Scientist: Which surface of the arginine repressor from Planctomycetota does this nanobody cover?

The target is: MRSRRIFCAYYSSMTPSSVKTARRDAIIELLQAEPVHNHAELAALLEARGHGVNQATLSRDLRDLGVVKGPDGYTLSGAGSPTPESSGQRLTLAVRQYLSSAVQAQNQVLLRTPPGGAQPLALALDGAGHADLLGTVAGDDTILLIAADGPGATGLLAWLEGLE

The starting binder is: QVQLVESGGGLVQAEGSLRLSCLVSGDIFDYYGIGWYRQAPGKQREFVARIYVNGEIKYADSVRGRFTISKDNSKKTLYLQMGSLQPEDTAVYYCRLDYSTEYWGQGTQVTVSS

The predicted pose of the binder on its target:
């Protein structure tokens, strides 16, 4: 819970680009929290949060954020939904942070991590949605990747090597 | 959204050549491998060629030496240069991203006549 005093001091020191960033963060939070079907709804929700803007500015923000309008209202493309790009970016970070080594054995790839690194890396692997990855088994510092056959496992190893 | 659009198919005589293209929307070449598959009428879809994220390339035995896969990251395009074409190469050719089994293009028809 933030105090009014701390929040006000932080806000008053913000630059114009920091104000723009805070407004765009509020848009993201609103679109993730509830369905919004038009500019008027979004503008009202933003105004209630202290981010009142004209329609031209709001339209620019939505375009720059990659927001699209679908049958169920505005959708934040690429930020709140899994996409190949967003999943690949998250896995790349996890590989660089946690992957110590990778070795193929037949239809499997054995990964090593620092202690405690296996679970977060396995989560990122499962989320990445690679077509040849049937599943993972993770311990504390070890992950076993399962593919359907040897060529699949070779592809998984080549994939991870390409992300390092 | 990621979209895959194949082109470059057509009718060609045996021993001829074709170059297939697959335009990919999105910046995915840095994160996933991509390749070509084909399906002849009444047959299962089969692997043709793939480029992995680390740059390695694999070919099916039936096309090795005749087909060359490549990509151009700046154009977001995958290519398949097909040479020494035979009637057995007749199929619909698909490009496929190594992300989920559901990301396929619509395919492009290649027909090789005697």
């Amino acid at each position: 819970m933030r105090s009014r005093r701390i929040f006000c001091a932080y806000y008053s020191s913000m630059t114009p680009s920091s104000v723009k960033t805070a407004r765009r963060d509020a848009i993201i939070e609103l679109l993730q929290a509830e369905p919004v079907h038009n500019h008027a709804e979004l503008a009202a929700l933003l105004e209630a949060r202290g981010h009142g803007v004209n329609q031209a500015t709001l339209s620019r923000d939505l375009r720059d954020l990659g927001v699209v309008k679908g049958p169920d209202g505005y959708t934040l493309s690429g930020a709140g939904s899994p996409t190949p790009e967003s999943s690949g970016q998250r896995l790349t970070l996890a590989v660089r942070q946690y992957l110590s080594s990778a070795v193929q054995a037949q239809n499997q790839v054995l990964l090593r991590t620092p202690p405690g690194g296996a679970q977060p890396l396995a989560l990122a692997l499962d989320g990445a949605g690679h077509a040849d990855l049937l599943g993972t088994v993770a311990g504390d510092d070890t992950i076993l990747l399962i593919a359907a056959d040897g060529p699949g496992a070779t592809g998984l190893l080549a994939w991870l090597e390409g992300l390092e | 959204q990621v979209q895959l659009v194949e082109s470059g198919g057509g009718l060609v005589q045996a021993e001829g050549s074709l170059r297939l293209s697959c335009l990919v929307s999105g910046d995915i070449f840095d994160y996933y491998g991509i390749g070509w598959y084909r399906q002849a009428p009444g047959k299962q879809r089969e692997f043709v060629a793939r480029i992995y994220v680390n740059g390695e390339i694999k070919y099916a035995d039936s096309v090795r030496g005749r087909f060359t896969i490549s990509k151009d990251n700046s154009k977001k395009t995958l290519y398949l240069q097909m040479g020494s074409l035979q009637p057995e190469d007749t199929a619909v050719y698909y490009c496929r991203l190594d992300y989920s089994t559901e990301y396929w293009g619509q395919g492009t028809q290649v027909t090789v006549s005697s």

Colleague: It covers helical target residues from Pro84 to Thr92 and from Pro151 to Leu163, plus the stretch from Ala128 to Asp132, which is mostly loop. Numbering is sequential along each chain, not by an antibody scheme. All structures and outcomes here are computed, not measured.

Scientist: Binder Asp27 sits near the like-charged target Glu85. Binder Tyr32 rests against target Pro84, Gly88, Ala128 and Trp159, and hydrogen-bonds to the Ala128 backbone. Is complex formation favoured or disfavoured by D27R+Y32V?

Colleague: Strongly disfavoured, in the prediction, with no reliable placement on the target. Losing the well-connected tyrosine is a plausible cause, but the two changes cannot be separated.

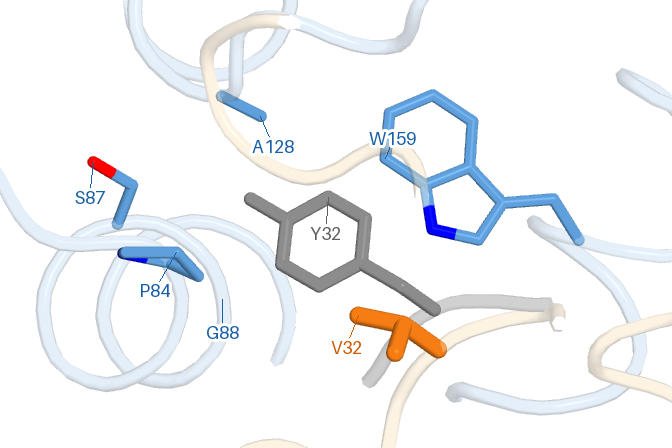
Y32V is laid onto the earlier pose near target Pro84, Ala128 and Trp159, with the old side chain gray, the new one orange and target residues blue. Only one of the repeated predictions is pictured each time, with dashes for its possible hydrogen bonds; a bond that most other predictions lack is treated as absent in the text.

Scientist: Binder Tyr31 touches target Glu85, Gly88 and Gln89, with a backbone hydrogen bond to Trp159. Binder Asp98 touches target His130 and pairs backbones with Ala131, near Asp132. What does Y31F+D98Y do to affinity?

Colleague: It lowers predicted affinity sharply, leaving the complex uncertain. Either the missing hydroxyl or the bulky ring replacing aspartate could be responsible.

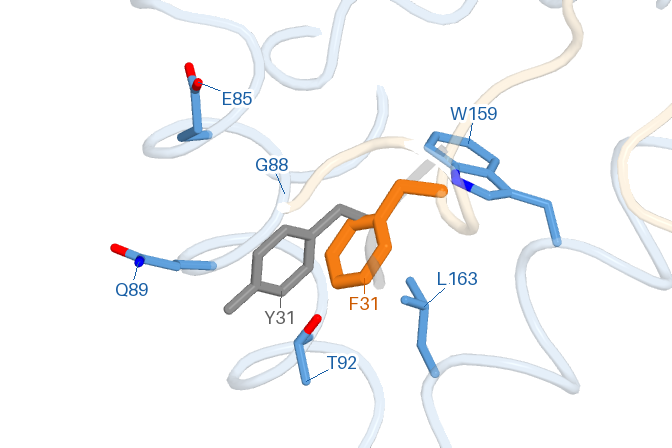
Y31F is shown with target Glu85, Gly88, Gln89 and Trp159.

Scientist: Binder Arg96, in CDR3, only grazes target Ala131. Does binding get worse or better with R96D?

Colleague: Much worse, by prediction, and no convincing arrangement emerges. So slight a contact doesn't explain that; perhaps reversing the charge unsettles CDR3 itself.

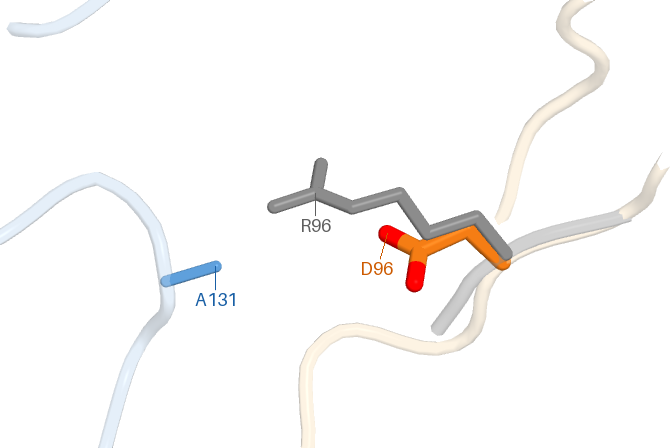
R96D is laid onto the earlier pose beside target Ala131.

Scientist: Binder Asp27 still faces target Glu85, while binder Val53 lies against target Trp159 and Gly162. Does D27N+V53L favour the complex or disfavour it?

Colleague: It favours the modelled complex, and this design becomes the incumbent. Binder Asn27 hydrogen-bonds to target Glu85, and binder Leu53 additionally reaches target Leu163, though binder Ser100 loses its backbone bond to target Gly129. Relieved repulsion and fuller hydrophobic packing may each contribute.

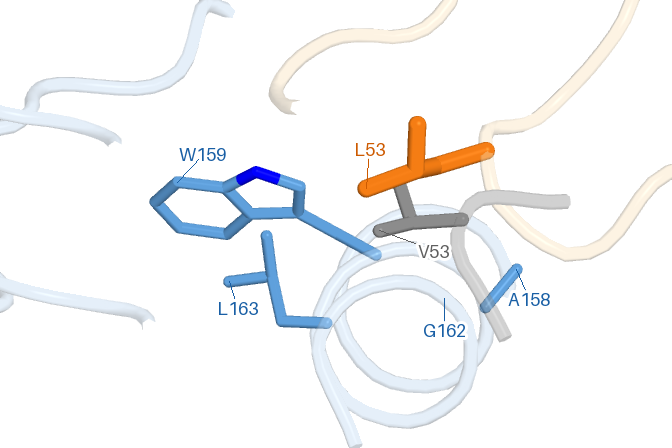
V53L is shown with target Trp159, Gly162 and Leu163.

Scientist: Binder Asn54, in CDR2, touches target Ala158 and Glu161, pairing backbones with the former and hydrogen-bonding to the latter. Tell me what N54T does to affinity.

Colleague: It lowers the computed affinity. Threonine touches both residues but makes neither hydrogen bond, suggesting that its branched side chain suits this geometry less well.

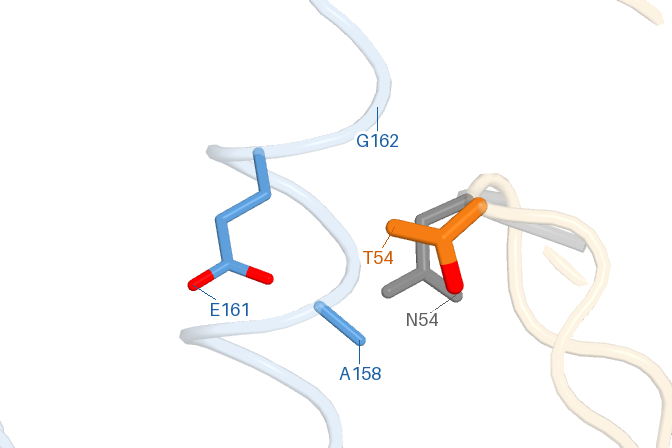
N54T is shown with target Ala158, Glu161 and Gly162.

Scientist: In the incumbent, binder Asp98 leans on target His130. Is binding worse or better with D98L?

Colleague: Predicted binding is far worse, with no dependable pose. A larger, nonpolar side chain may be a poor match beside this polar target loop.

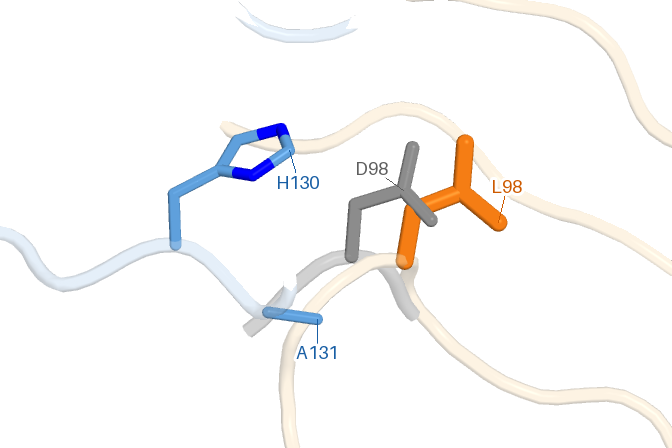
D98L is laid onto the earlier pose beside target His130 and Ala131.

Scientist: Binder Arg50, in CDR2, forms a salt bridge with target Asp132. Is complex formation favoured or disfavoured by R50N?

Colleague: Heavily disfavoured, as modelled, and the binder has no clear seat. Asparagine is short and neutral, so losing the salt bridge is the likely cause.

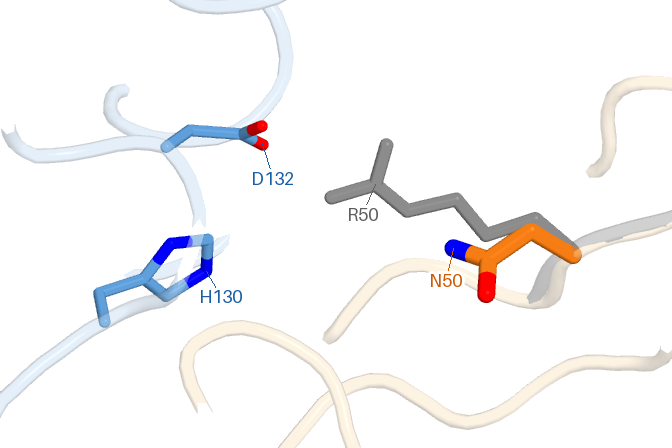
R50N is laid onto the earlier pose beside target His130 and Asp132.

Scientist: Binder Gly26, in CDR1, just brushes target Glu85. What does G26L do to affinity?

Colleague: It raises predicted affinity and is carried forward. Leucine makes no consistent target contact, while binder Ile28 leaves target Glu85 and binder Tyr32 loses its packing and hydrogen bond with target Pro84. The contacts don't explain the gain; replacing a flexible glycine may steady the loop.

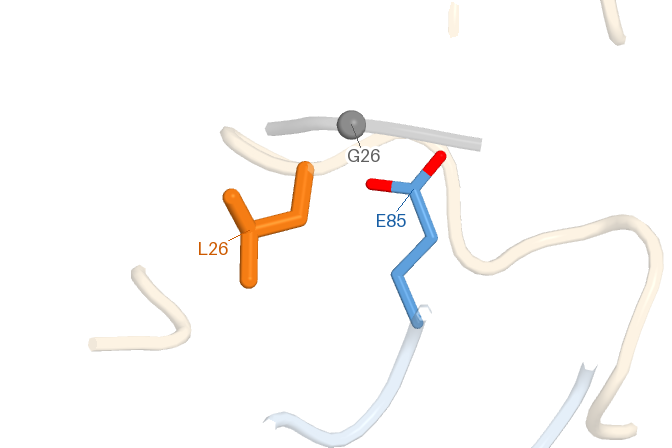
G26L is shown with target Glu85.

Scientist: Binder Tyr52, in CDR2, lies over target Gly155 and Ala158. Does binding get worse or better with Y52L?

Colleague: Better, by prediction, so it joins the incumbent. Leucine keeps both contacts and may fit these small helix residues more snugly than a ring does. Meanwhile, binder Ile28 regains target Glu85 as binder Tyr31 loses it.

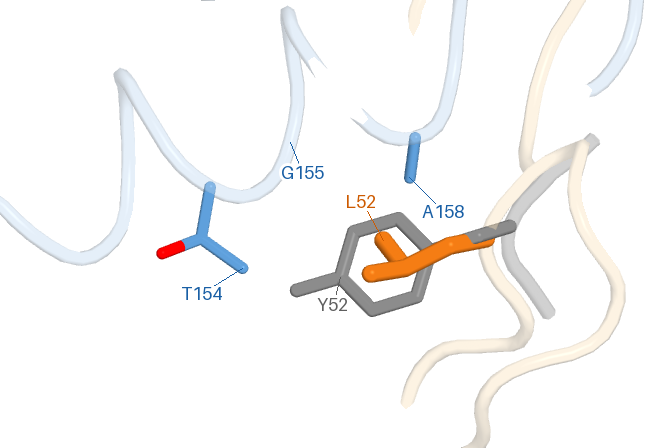
Y52L is shown with target Thr154, Gly155 and Ala158.

Scientist: Binder Lys58 scarcely reaches target Thr154. Does K58E favour or disfavour the complex?

Colleague: It strongly disfavours the computed complex, whose arrangement becomes unreliable. That marginal contact offers little explanation, but added negative charge may be unwelcome on approaching a target site containing Asp132 and Glu161.

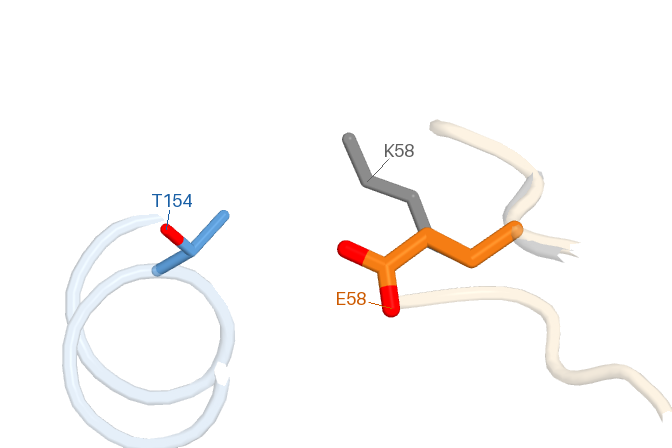
K58E is laid onto the earlier pose beside target Thr154.

Scientist: Binder Glu56 lightly touches target Ala158. Tell me what E56R does to affinity.

Colleague: It greatly lowers expected affinity. Arginine only skims target Thr154. Around target Pro84 and Glu85, binder Asn27 and Ile28 lose contacts while binder Val2, Tyr31 and Tyr32 gain some. The cause is unclear, but positive charge alone is evidently no recipe.

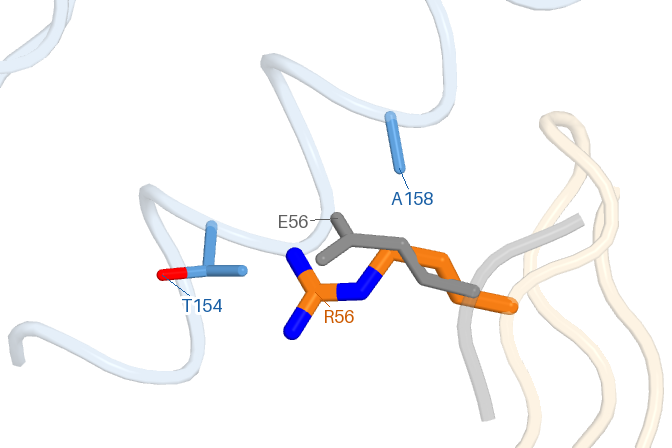
E56R is shown with target Thr154 and Ala158.

Scientist: Binder Tyr31 now touches target Gly88 and Gln89 and keeps its backbone bond to Trp159; binder Glu56 grazes target Ala158. Is binding worse or better with Y31Q+E56R?

Colleague: Far worse, in the prediction. The binder shifts, its Gln31 keeping only the backbone bond and its Arg56 brushing target Thr154. Given the previous step, E56R could account for the drop.

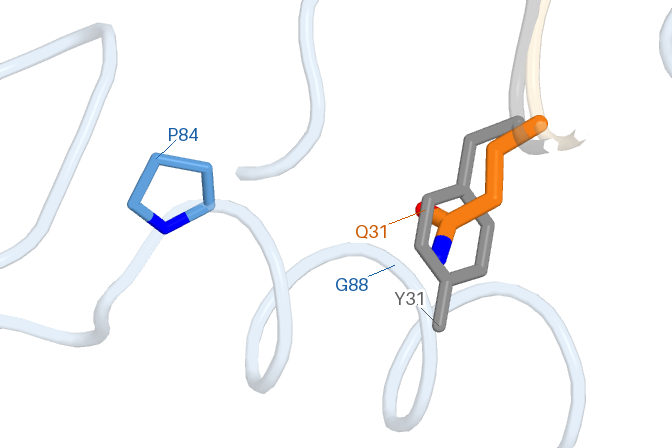
Y31Q is shown near target Pro84 and Gly88, with the old binder laid onto the new pose.

Scientist: Binder Asp98 touches target His130 and pairs backbones with Ala131, close to the like-charged Asp132. Is complex formation favoured or disfavoured by D98H?

Colleague: Strongly disfavoured, as computed. Histidine keeps the packing and backbone bond, but the pose moves: binder Tyr99 and Ser100 gain contacts with target Gly129, while binder Asn27, Tyr32 and Thr101 lose contacts. Aspartate's small size or charge may help shape CDR3, which would fit the leucine and tyrosine variants too.

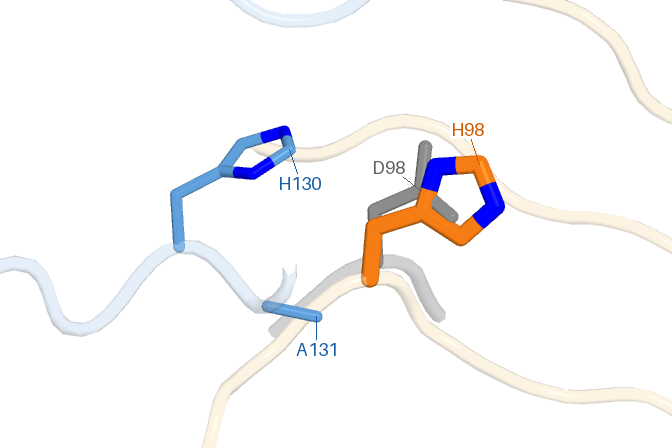
D98H is shown near target His130 and Ala131, with the old binder laid onto the new pose.

Scientist: Back to binder Tyr31, against target Gly88 and Gln89. What does Y31Q alone do to affinity?

Colleague: It leaves predicted affinity about unchanged, and the incumbent keeps tyrosine. Glutamine loses that packing but retains the backbone bond to target Trp159. The ring seems dispensable, which further implicates E56R in the earlier pair.

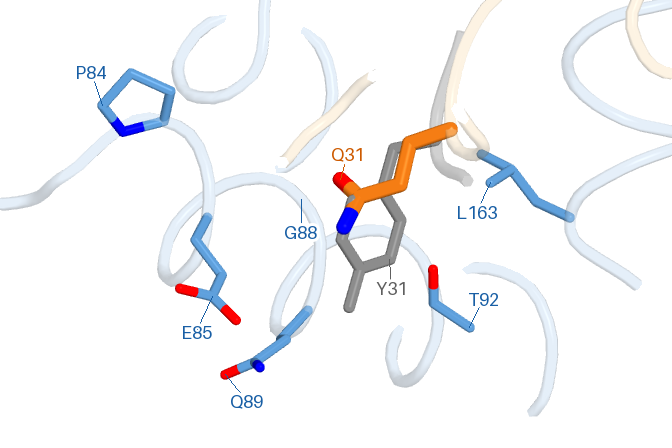
Y31Q is shown with target Glu85, Gly88, Gln89 and Thr92.

Scientist: Binder Leu53 nestles against target Trp159, Gly162 and Leu163. Does binding get worse or better with L53F?

Colleague: Modelled binding gets much worse. Phenylalanine touches the same residues, but hydrogen bonds from binder Asn54 to target Ala158 and from binder Tyr32 to target Gly129 disappear, although binder Tyr99 and Ser100 pick up Gly129. The ring may be too bulky, displacing its neighbours.

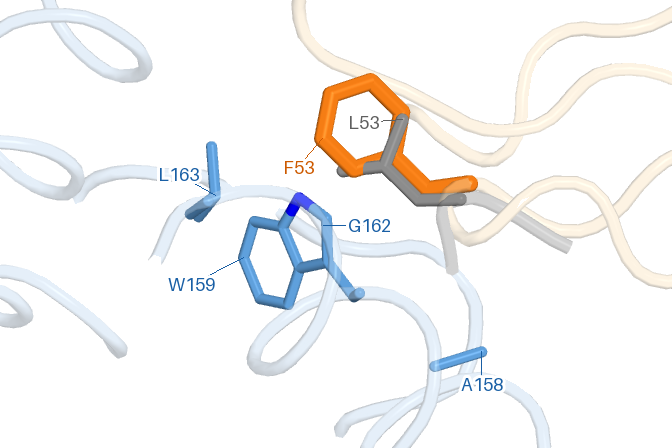
L53F is shown with target Ala158, Trp159, Gly162 and Leu163.

Scientist: Binder Glu56 and Lys58 make glancing contact with target Ala158 and Thr154, respectively. Does E56R+K58E favour or disfavour the complex?

Colleague: It is predicted to disfavour it severely, with no trustworthy placement. The swap preserves net charge, yet neither change rescues the other, so where each side chain sits probably matters.

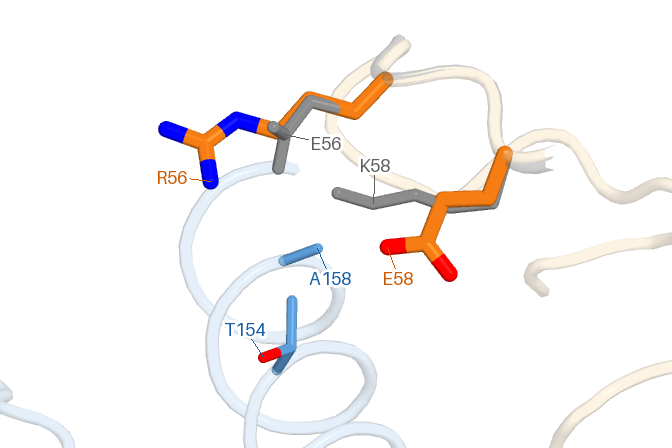
E56R+K58E is laid onto the earlier pose beside target Thr154 and Ala158.

Scientist: Which design is best overall?

Colleague: The one carrying G26L+D27N+Y52L+V53L. Its interface is confidently modelled, and it is predicted to bind far better than the start.

Its sequence is: QVQLVESGGGLVQAEGSLRLSCLVSLNIFDYYGIGWYRQAPGKQREFVARILLNGEIKYADSVRGRFTISKDNSKKTLYLQMGSLQPEDTAVYYCRLDYSTEYWGQGTQVTVSS

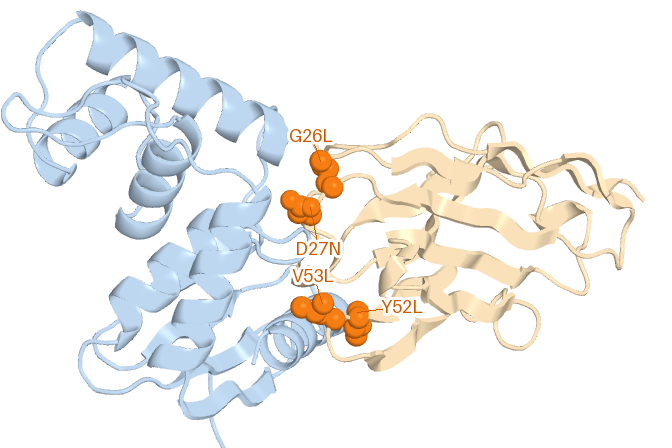
The whole final complex shows the target pale blue and the binder pale orange, with side chains that differ from the start as orange spheres.

Scientist: So what does this target want from a binder?

Colleague: The predictions favour medium-sized aliphatic side chains over rings at binder positions 52 and 53, against the target helix from Gly155 to Leu163. They favour binder Asn54 hydrogen-bonding to that helix, binder Arg50 pairing with target Asp132, and the small, acidic binder Asp98 beside target His130.

In the binder's CDR1, they favour leucine at 26 and tolerate glutamine at 31. Neutral Asn27 facing target Glu85 and aromatic Tyr32 against target Trp159 also look useful, though neither is examined alone. They argue against reversing the charges of binder Glu56, Lys58 or Arg96, however little those residues touch the target.